Student: The target is 3-oxoacyl-ACP reductase from Actinomycetes.

Target sequence: MKEQGAGVIINMSSAAGLVGQVSTAAYSASKFAVRGLTKSAAMDLGLSGIRVLSVHPGSIATPMTGVDAEEPLALASLNRHGKPEEVAKVVAFAASDGASYITGTEIVVDGGLALGDTPQIYGMLFGGQ

Starting minibinder: LFEDKDGDIFLKEDENGNSIVVFVLLKGGKKIVVSFILPSPVSDEELEEVKDFFKLVKEEILS

Predicted complex (target, then binder):
């Protein structure tokens, strides 16, 4: 990696690396740690022309989950699951020259899941008013 | 894991016993590294999912 020319390191994390989630303490701790590693590495490697950043997917519909991306997800602002291709496109952008000034930071691709209570959730809690 | 010919996948362990799965691609003299940190042991199902994701990323980068 060192001294071989320009490069980019993209560390995959999760929305669980940005906010706490129920019953995920070890998983969340490991995903939060990715942010620290990313920021330190970005500072260490910037003079070498190497960018370092993290990508934080939300709930993604994969063949293993069996979840349809079109199914509603009230916890996400966009009210659906993401597609694996949507995450892959973000990673490809982060690796591209279009992201040449992006380093040491998080790119969140979670449909708004880590933001907080959505209108859909507020409706569930306070609906019928 | 992937074969080495078009992109390399490496499995490493950190000092805490986590597995680090790394995909490396060289394009236009630029080195692109994408990594996952996963609790050990990593199941065959988890590895296949990561491998499939790296394939999607490679396709997006090379297209």
């Amino acid at each position: 990696m060192k001294e071989q020319g320009a490069g980019v390191i993209i560390n995959m994390s999760s929305a669980a690396g940005l906010v706490g989630q129920v019953s995920t303490a070890a998983y969340s701790a490991s995903k939060f740690a990715v942010r620290g590693l990313t920021k330190s590495a970005a500072m260490d490697l910037g003079l070498s022309g190497i960018r370092v950043l993290s990508v934080h997917p939300g709930s993604i519909a994969t063949p293993m989950t069996g979840v349809d991306a079109e199914e509603p997800l009230a916890l996400a602002s966009l009210n659906r699951h993401g597609k694996p291709e949507e995450v892959a496109k973000v990673v490809a952008f982060a690796a591209s020259d279009g992201a040449s000034y992006i380093t040491g930071t998080e790119i969140v691709v979670d449909g708004g899941l880590a933001l907080g209570d959505t209108p859909q959730i507020y409706g569930m809690l306070f609906g019928g008013q | 894991l992937f074969e080495d010919k078009d992109g390399d996948i490496f499995l490493k362990e950190d000092e805490n016993g986590n597995s680090i799965v790394v995909f490396v691609l060289l394009k236009g003299g630029k080195k692109i590294v994408v990594s996952f940190i996963l609790p050990s042991p990593v199941s065959d199902e988890e590895l296949e999912e990561v491998k499939d994701f790296f394939k999607l990323v490679k396709e997006e980068i090379l297209s």

All structures and outcomes here are computed predictions, not experimental measurements.

Does Ser35Leu+Phe53Val send predicted binding up, down, or nowhere?

Tutor: Down. Leu35 keeps the binder's backbone hydrogen bonds to target Ile10 and Met12 but loses serine's bond to target Asn11. On the binder's helix, Val53 touches target Leu18 instead of Met12, Val87, Ala88 and Val91, the hydrophobic patch that phenylalanine covers. Either loss could matter.

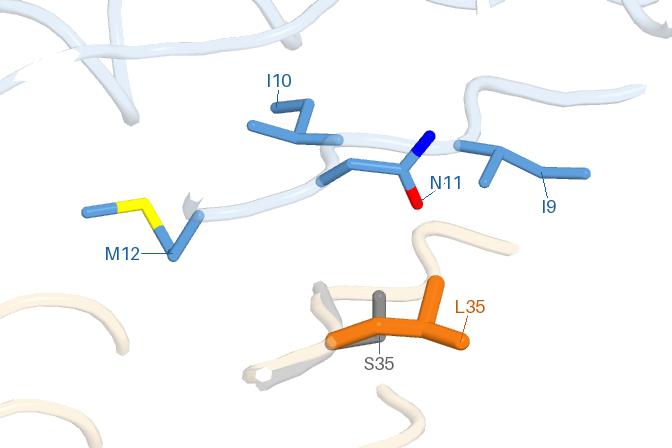
Ser35Leu beside target Ile10, Asn11 and Met12, with the old side chain gray, the new orange and target residues blue. In every panel, a dashed line is a polar contact in that particular model; some don't hold up in repeat predictions, and the text doesn't count them.

Student: Would Lys30Arg+Phe53Ile be a step backward?

Tutor: Yes, predicted binding worsens. Arginine preserves the salt bridge to target Asp97, but binder Ile53 finds no lasting contact, and binder Val34 loses target Val91. Lost hydrophobic packing is the likelier cause.

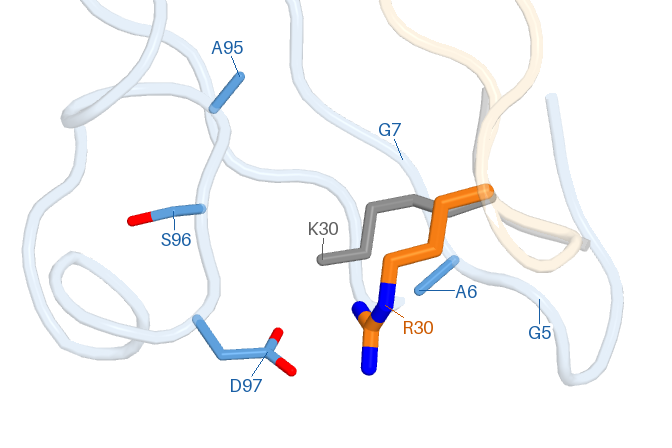
Lys30Arg near target Ala6, Ala95 and Asp97.

Student: Is Phe36Val+Ser43Thr favourable for binding?

Tutor: It is predicted to be about neutral. Valine still reaches target Met12 from the binder's interface strand, suggesting that a ring is dispensable there. Loop position 43 makes no persistent contact with either side chain.

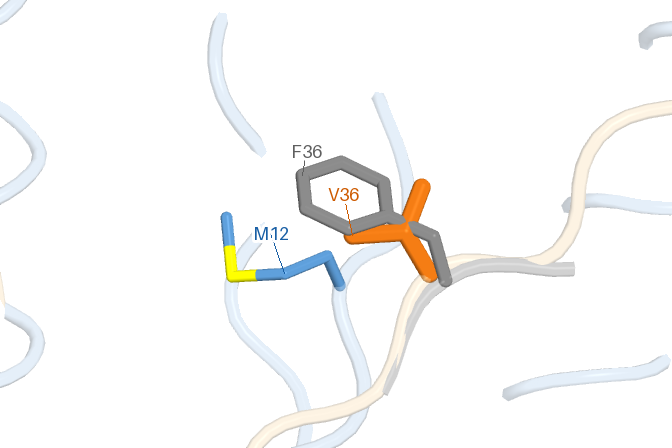
Phe36Val beside target Met12.

Student: Does Val34Leu+Val57Asn damage binding?

Tutor: It does; modelled binding suffers greatly. Binder Leu34 trades target Met12 for Ile10 while keeping Val91. Binder Asn57 still meets target Ala88 and Val91, but binder Phe53 loses both. A polar amide may be costly on this nonpolar surface, and the larger leucine may crowd its neighbours.

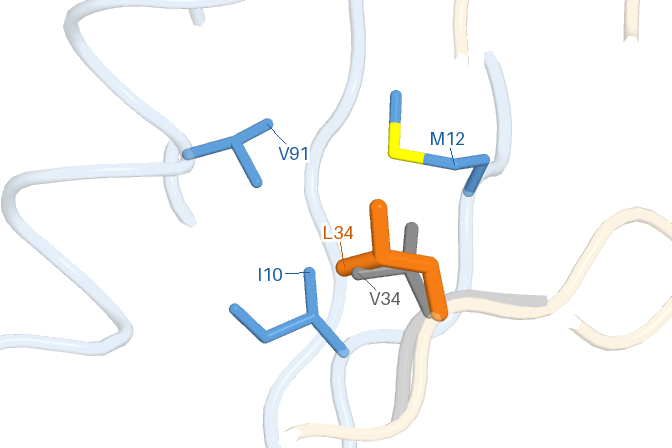
Val34Leu among target Ile10, Met12 and Val91.

Student: In the model, does Ile37Leu+Glu45Arg tighten or loosen the complex?

Tutor: Neither, appreciably. Binder Leu37 keeps the backbone hydrogen bond to target Lys31 and adds contact with target Val34. Arginine rests against target Met64 as glutamate does, so charge seems unimportant at binder position 45.

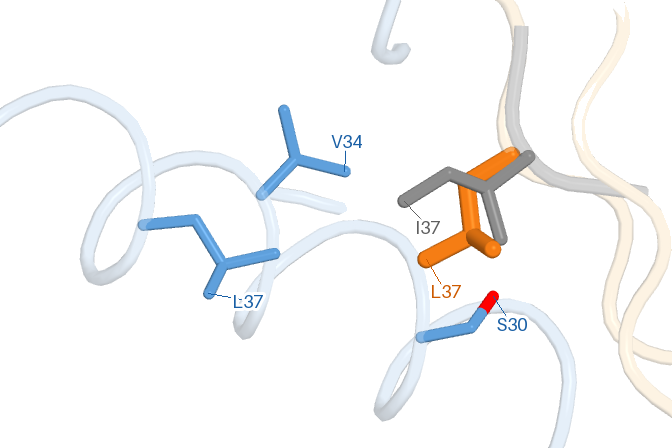
Ile37Leu near target Ser30, Val34 and Leu37.

Student: Up, down, or flat for Glu45Asp+Phe53Tyr?

Tutor: Predicted binding goes down. The shorter aspartate only grazes target Met64, and tyrosine leaves phenylalanine's patch for target Pro84. Its added hydroxyl may be hard to accommodate there.

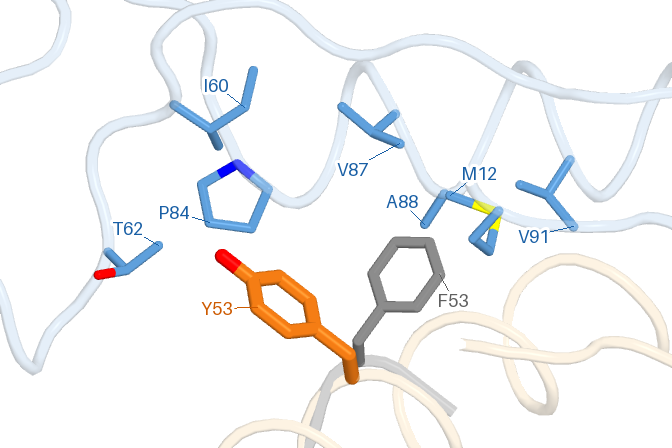
Phe53Tyr with target Met12, Pro84, Val87, Ala88 and Val91.

Student: Would Glu49Val+Phe53Leu set the binder back?

Tutor: Yes, computed binding weakens. Valine keeps contact with target Met64 but cannot make glutamate's hydrogen bond to target Thr62. Leucine holds target Val87 and Ala88 but misses Met12 and Val91, suggesting that hydrophobicity without enough reach is insufficient.

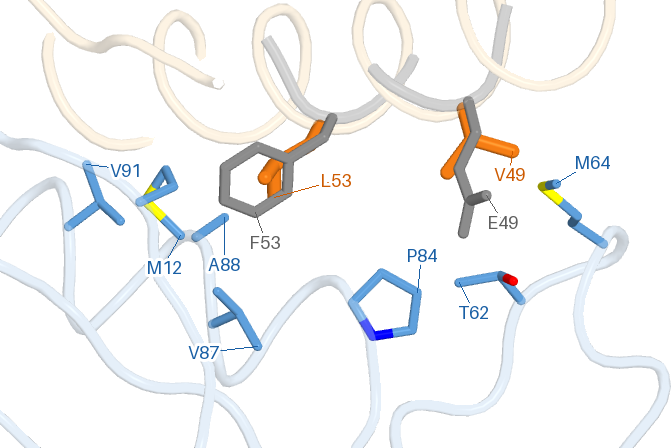
Glu49Val+Phe53Leu near target Met12, Thr62, Met64, Val87 and Ala88.

Student: Is Glu45Asp+Phe53Leu a favourable mutant?

Tutor: No, the prediction is unfavourable. Aspartate retains target Met64 this time, while leucine again loses target Met12 and Val91. Two setbacks sharing leucine point toward binder position 53, though neither isolates it.

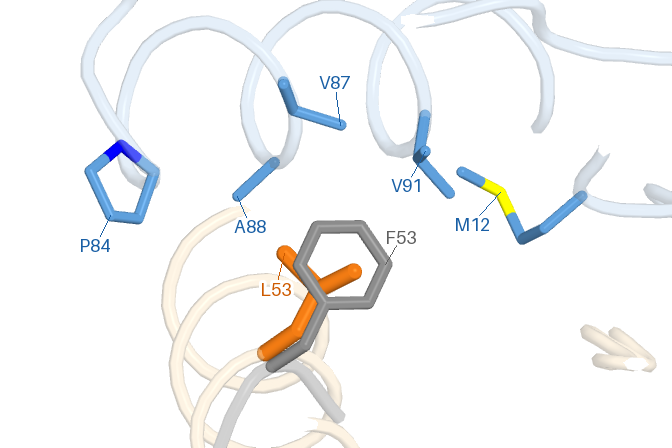
Phe53Leu facing target Met12, Val87, Ala88 and Val91.

Student: Assess whether Ile32Glu+Glu60Lys harms binding.

Tutor: It does; predicted binding falls sharply. Binder Ile32 lies against target Val8 and Ala95, whereas glutamate keeps only Val8 and brings a charge to a nonpolar spot. That seems the likelier problem, since binder Lys60 retains target Ala88 and Lys89, although placing two lysines together could also hurt.

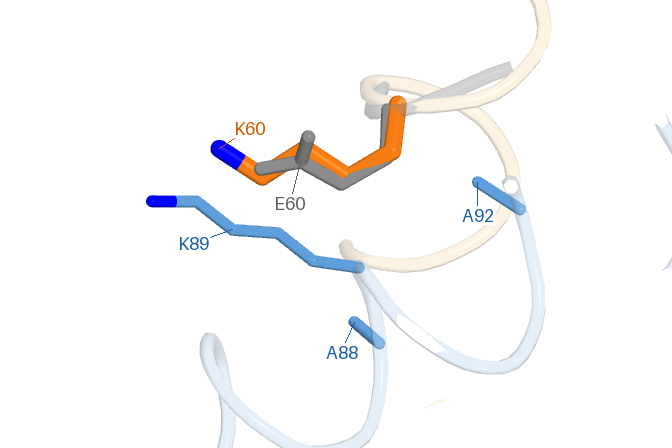
Glu60Lys beside target Ala88, Lys89 and Ala92.

Student: Does Phe53Gln+Val57Leu tighten or loosen the modelled complex?

Tutor: It loosens it. Leucine preserves valine's contacts with target Ala88 and Val91, but polar glutamine has no stable hold on the target. Vacating the ring's patch probably explains the decline.

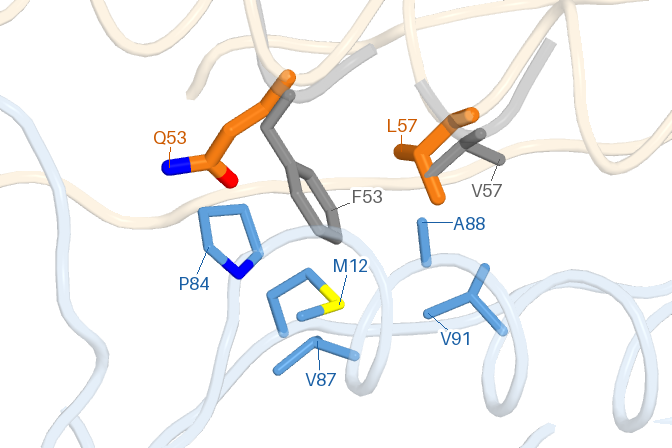
Phe53Gln+Val57Leu opposite target Met12, Val87, Ala88 and Val91.

Student: Which way does Ile32Trp+Glu49Asp move binding, if at all?

Tutor: Far down, in the prediction. Tryptophan touches target Ala95 and hydrogen bonds to its backbone, but loses target Val8, perhaps because it is too bulky to sit as isoleucine does. Aspartate keeps target Met64 but drops the bond to Thr62. Both changes may contribute.

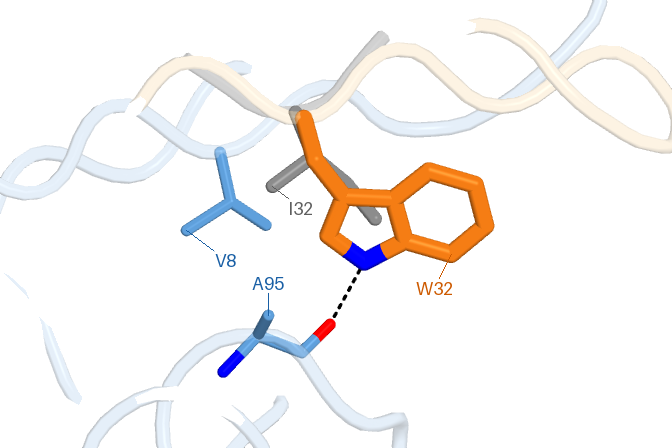
Ile32Trp beside target Val8 and Ala95.

Student: Would Gly29Tyr+Ile37Val be a step backward?

Tutor: No, predicted binding more or less stands still. Binder loop position 29 only brushes target Ala6 either way. Valine keeps the hydrogen bond to target Lys31, as one might expect of a bond made through the backbone.

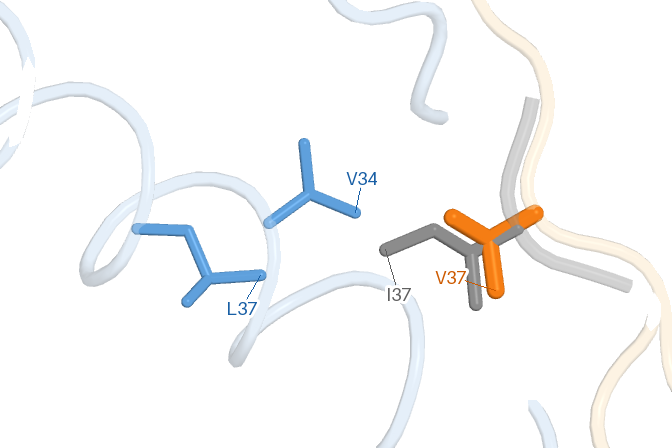
Ile37Val near target Val34 and Leu37.

Student: Does Phe53Tyr+Glu60Leu favour binding?

Tutor: No, it is computed to be unfavourable, so the starting sequence remains the working design. Leucine retains target Ala88 and Lys89. Tyrosine touches target Val87 and Ala88 and hydrogen bonds to the latter's backbone, yet loses Met12 and Val91. The new bond apparently cannot make up for that packing.

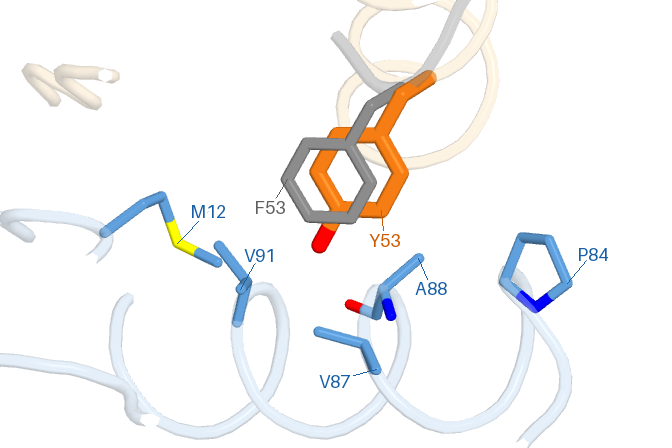
Phe53Tyr among target Met12, Val87, Ala88 and Val91.

Student: Does Ser35Asn+Pro39Phe damage binding?

Tutor: It doesn't; predicted binding improves, and both changes enter the working design. Asparagine keeps the hydrogen bonds to target Ile10, Asn11 and Met12 while also nestling against Asn11. Phenylalanine reaches target Ser30 from a loop where proline has no lasting contact. These gains may outweigh binder Ile37's lost bond to target Lys31, but neither change can be credited alone.

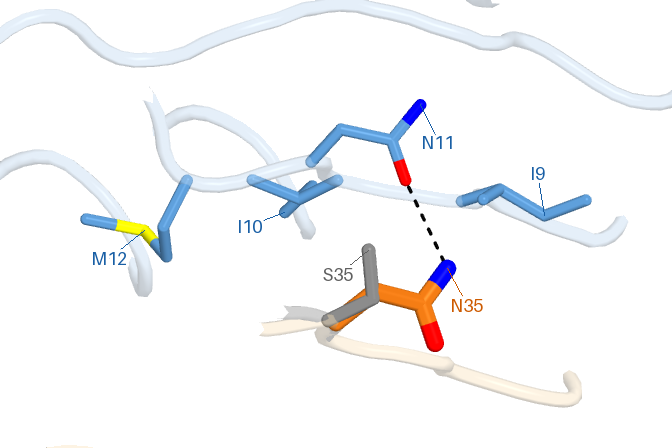
Ser35Asn alongside target Ile10, Asn11 and Met12.

Student: Is the modelled complex tighter or looser with Lys30Ile+Lys31Glu?

Tutor: Neither; it roughly matches the new working design, which stays. Isoleucine touches target Ala6, giving up the salt bridge to target Asp97 and a hydrogen bond to Ala95's backbone. It also removes a positive charge near target Arg51, which may compensate. Binder Glu31 keeps lysine's contact with target Met1 and backbone pairing with Ala6 and Val8.

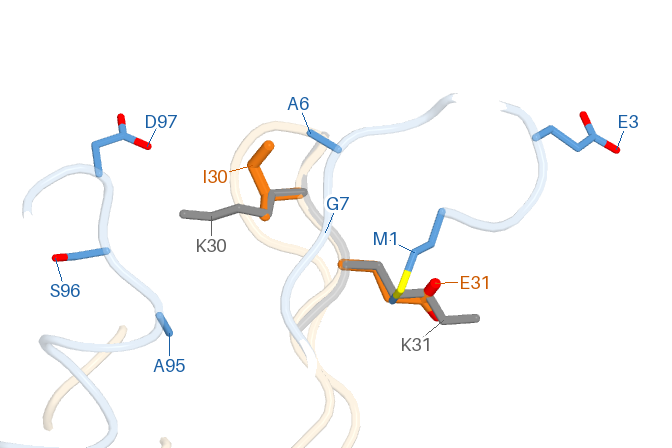
Lys30Ile+Lys31Glu near target Met1, Ala6, Ala95 and Asp97.

Student: Up, down, or flat with Leu1Ser+Val33Ile?

Tutor: Predicted binding goes up, and both changes are kept. Binder position 1 has no regular target contact before or after. Isoleucine, like valine, pairs its backbone with target Val8 and Ile10 and leans on Ile9. Its extra carbon might fill space better, but the contacts do not explain the gain.

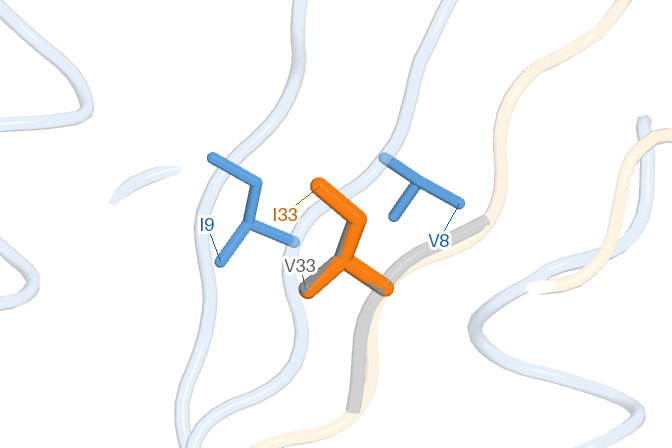
Val33Ile beside target Val8 and Ile9.

Student: Would Lys12Asp+Lys30Thr lose ground?

Tutor: No, expected binding stays about level, and the working design is unchanged. Neither residue at binder position 12 engages the target steadily. Threonine keeps target Ala6 while shedding both the bonds to target Ala95 and Asp97 and the likely repulsion from Arg51, again a possible trade-off.

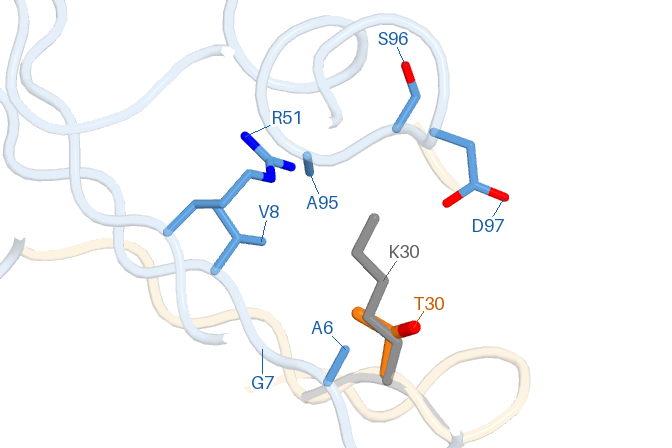
Lys30Thr near target Ala6, Arg51, Ala95 and Asp97.

Student: Which design comes out best overall?

Tutor: The one carrying Leu1Ser+Val33Ile+Ser35Asn+Pro39Phe. It is predicted to bind better than the start, with a confidently modelled interface.

Final sequence: SFEDKDGDIFLKEDENGNSIVVFVLLKGGKKIIVNFILFSPVSDEELEEVKDFFKLVKEEILS

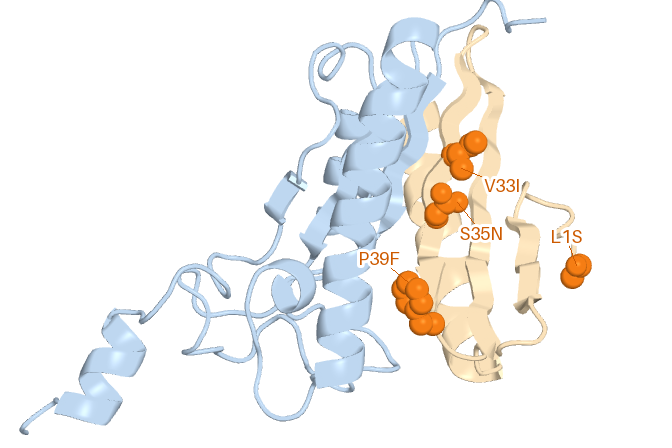
The final complex, with the target pale blue, the binder pale orange and side chains that differ from the start as orange spheres.

Student: What does this target want from a binder?

Tutor: The predictions favour a strand that pairs with the target's backbone through binder positions 31, 33 and 35, with aliphatic Ile32 and Val34 between them. The best version has Ile33 against target Ile9, polar Asn35 bonded to target Asn11, and loop residue Phe39 against target Ser30 and Ala33, though each arrives as half of a pair.

On the binder's helix, they favour Phe53 spanning target Met12, Val87 and Ala88, nonpolar Val57 beside it, and Glu49 reaching target Thr62. Every mutant replacing Phe53, whether with an aliphatic residue, glutamine or tyrosine, fares worse. The steepest predicted losses argue against charge or great bulk at binder position 32, and against combining a larger residue at 34 with a polar one at 57, although paired changes leave the blame uncertain. Binder positions 30, 31, 36 and 37 appear more tolerant of new side chains.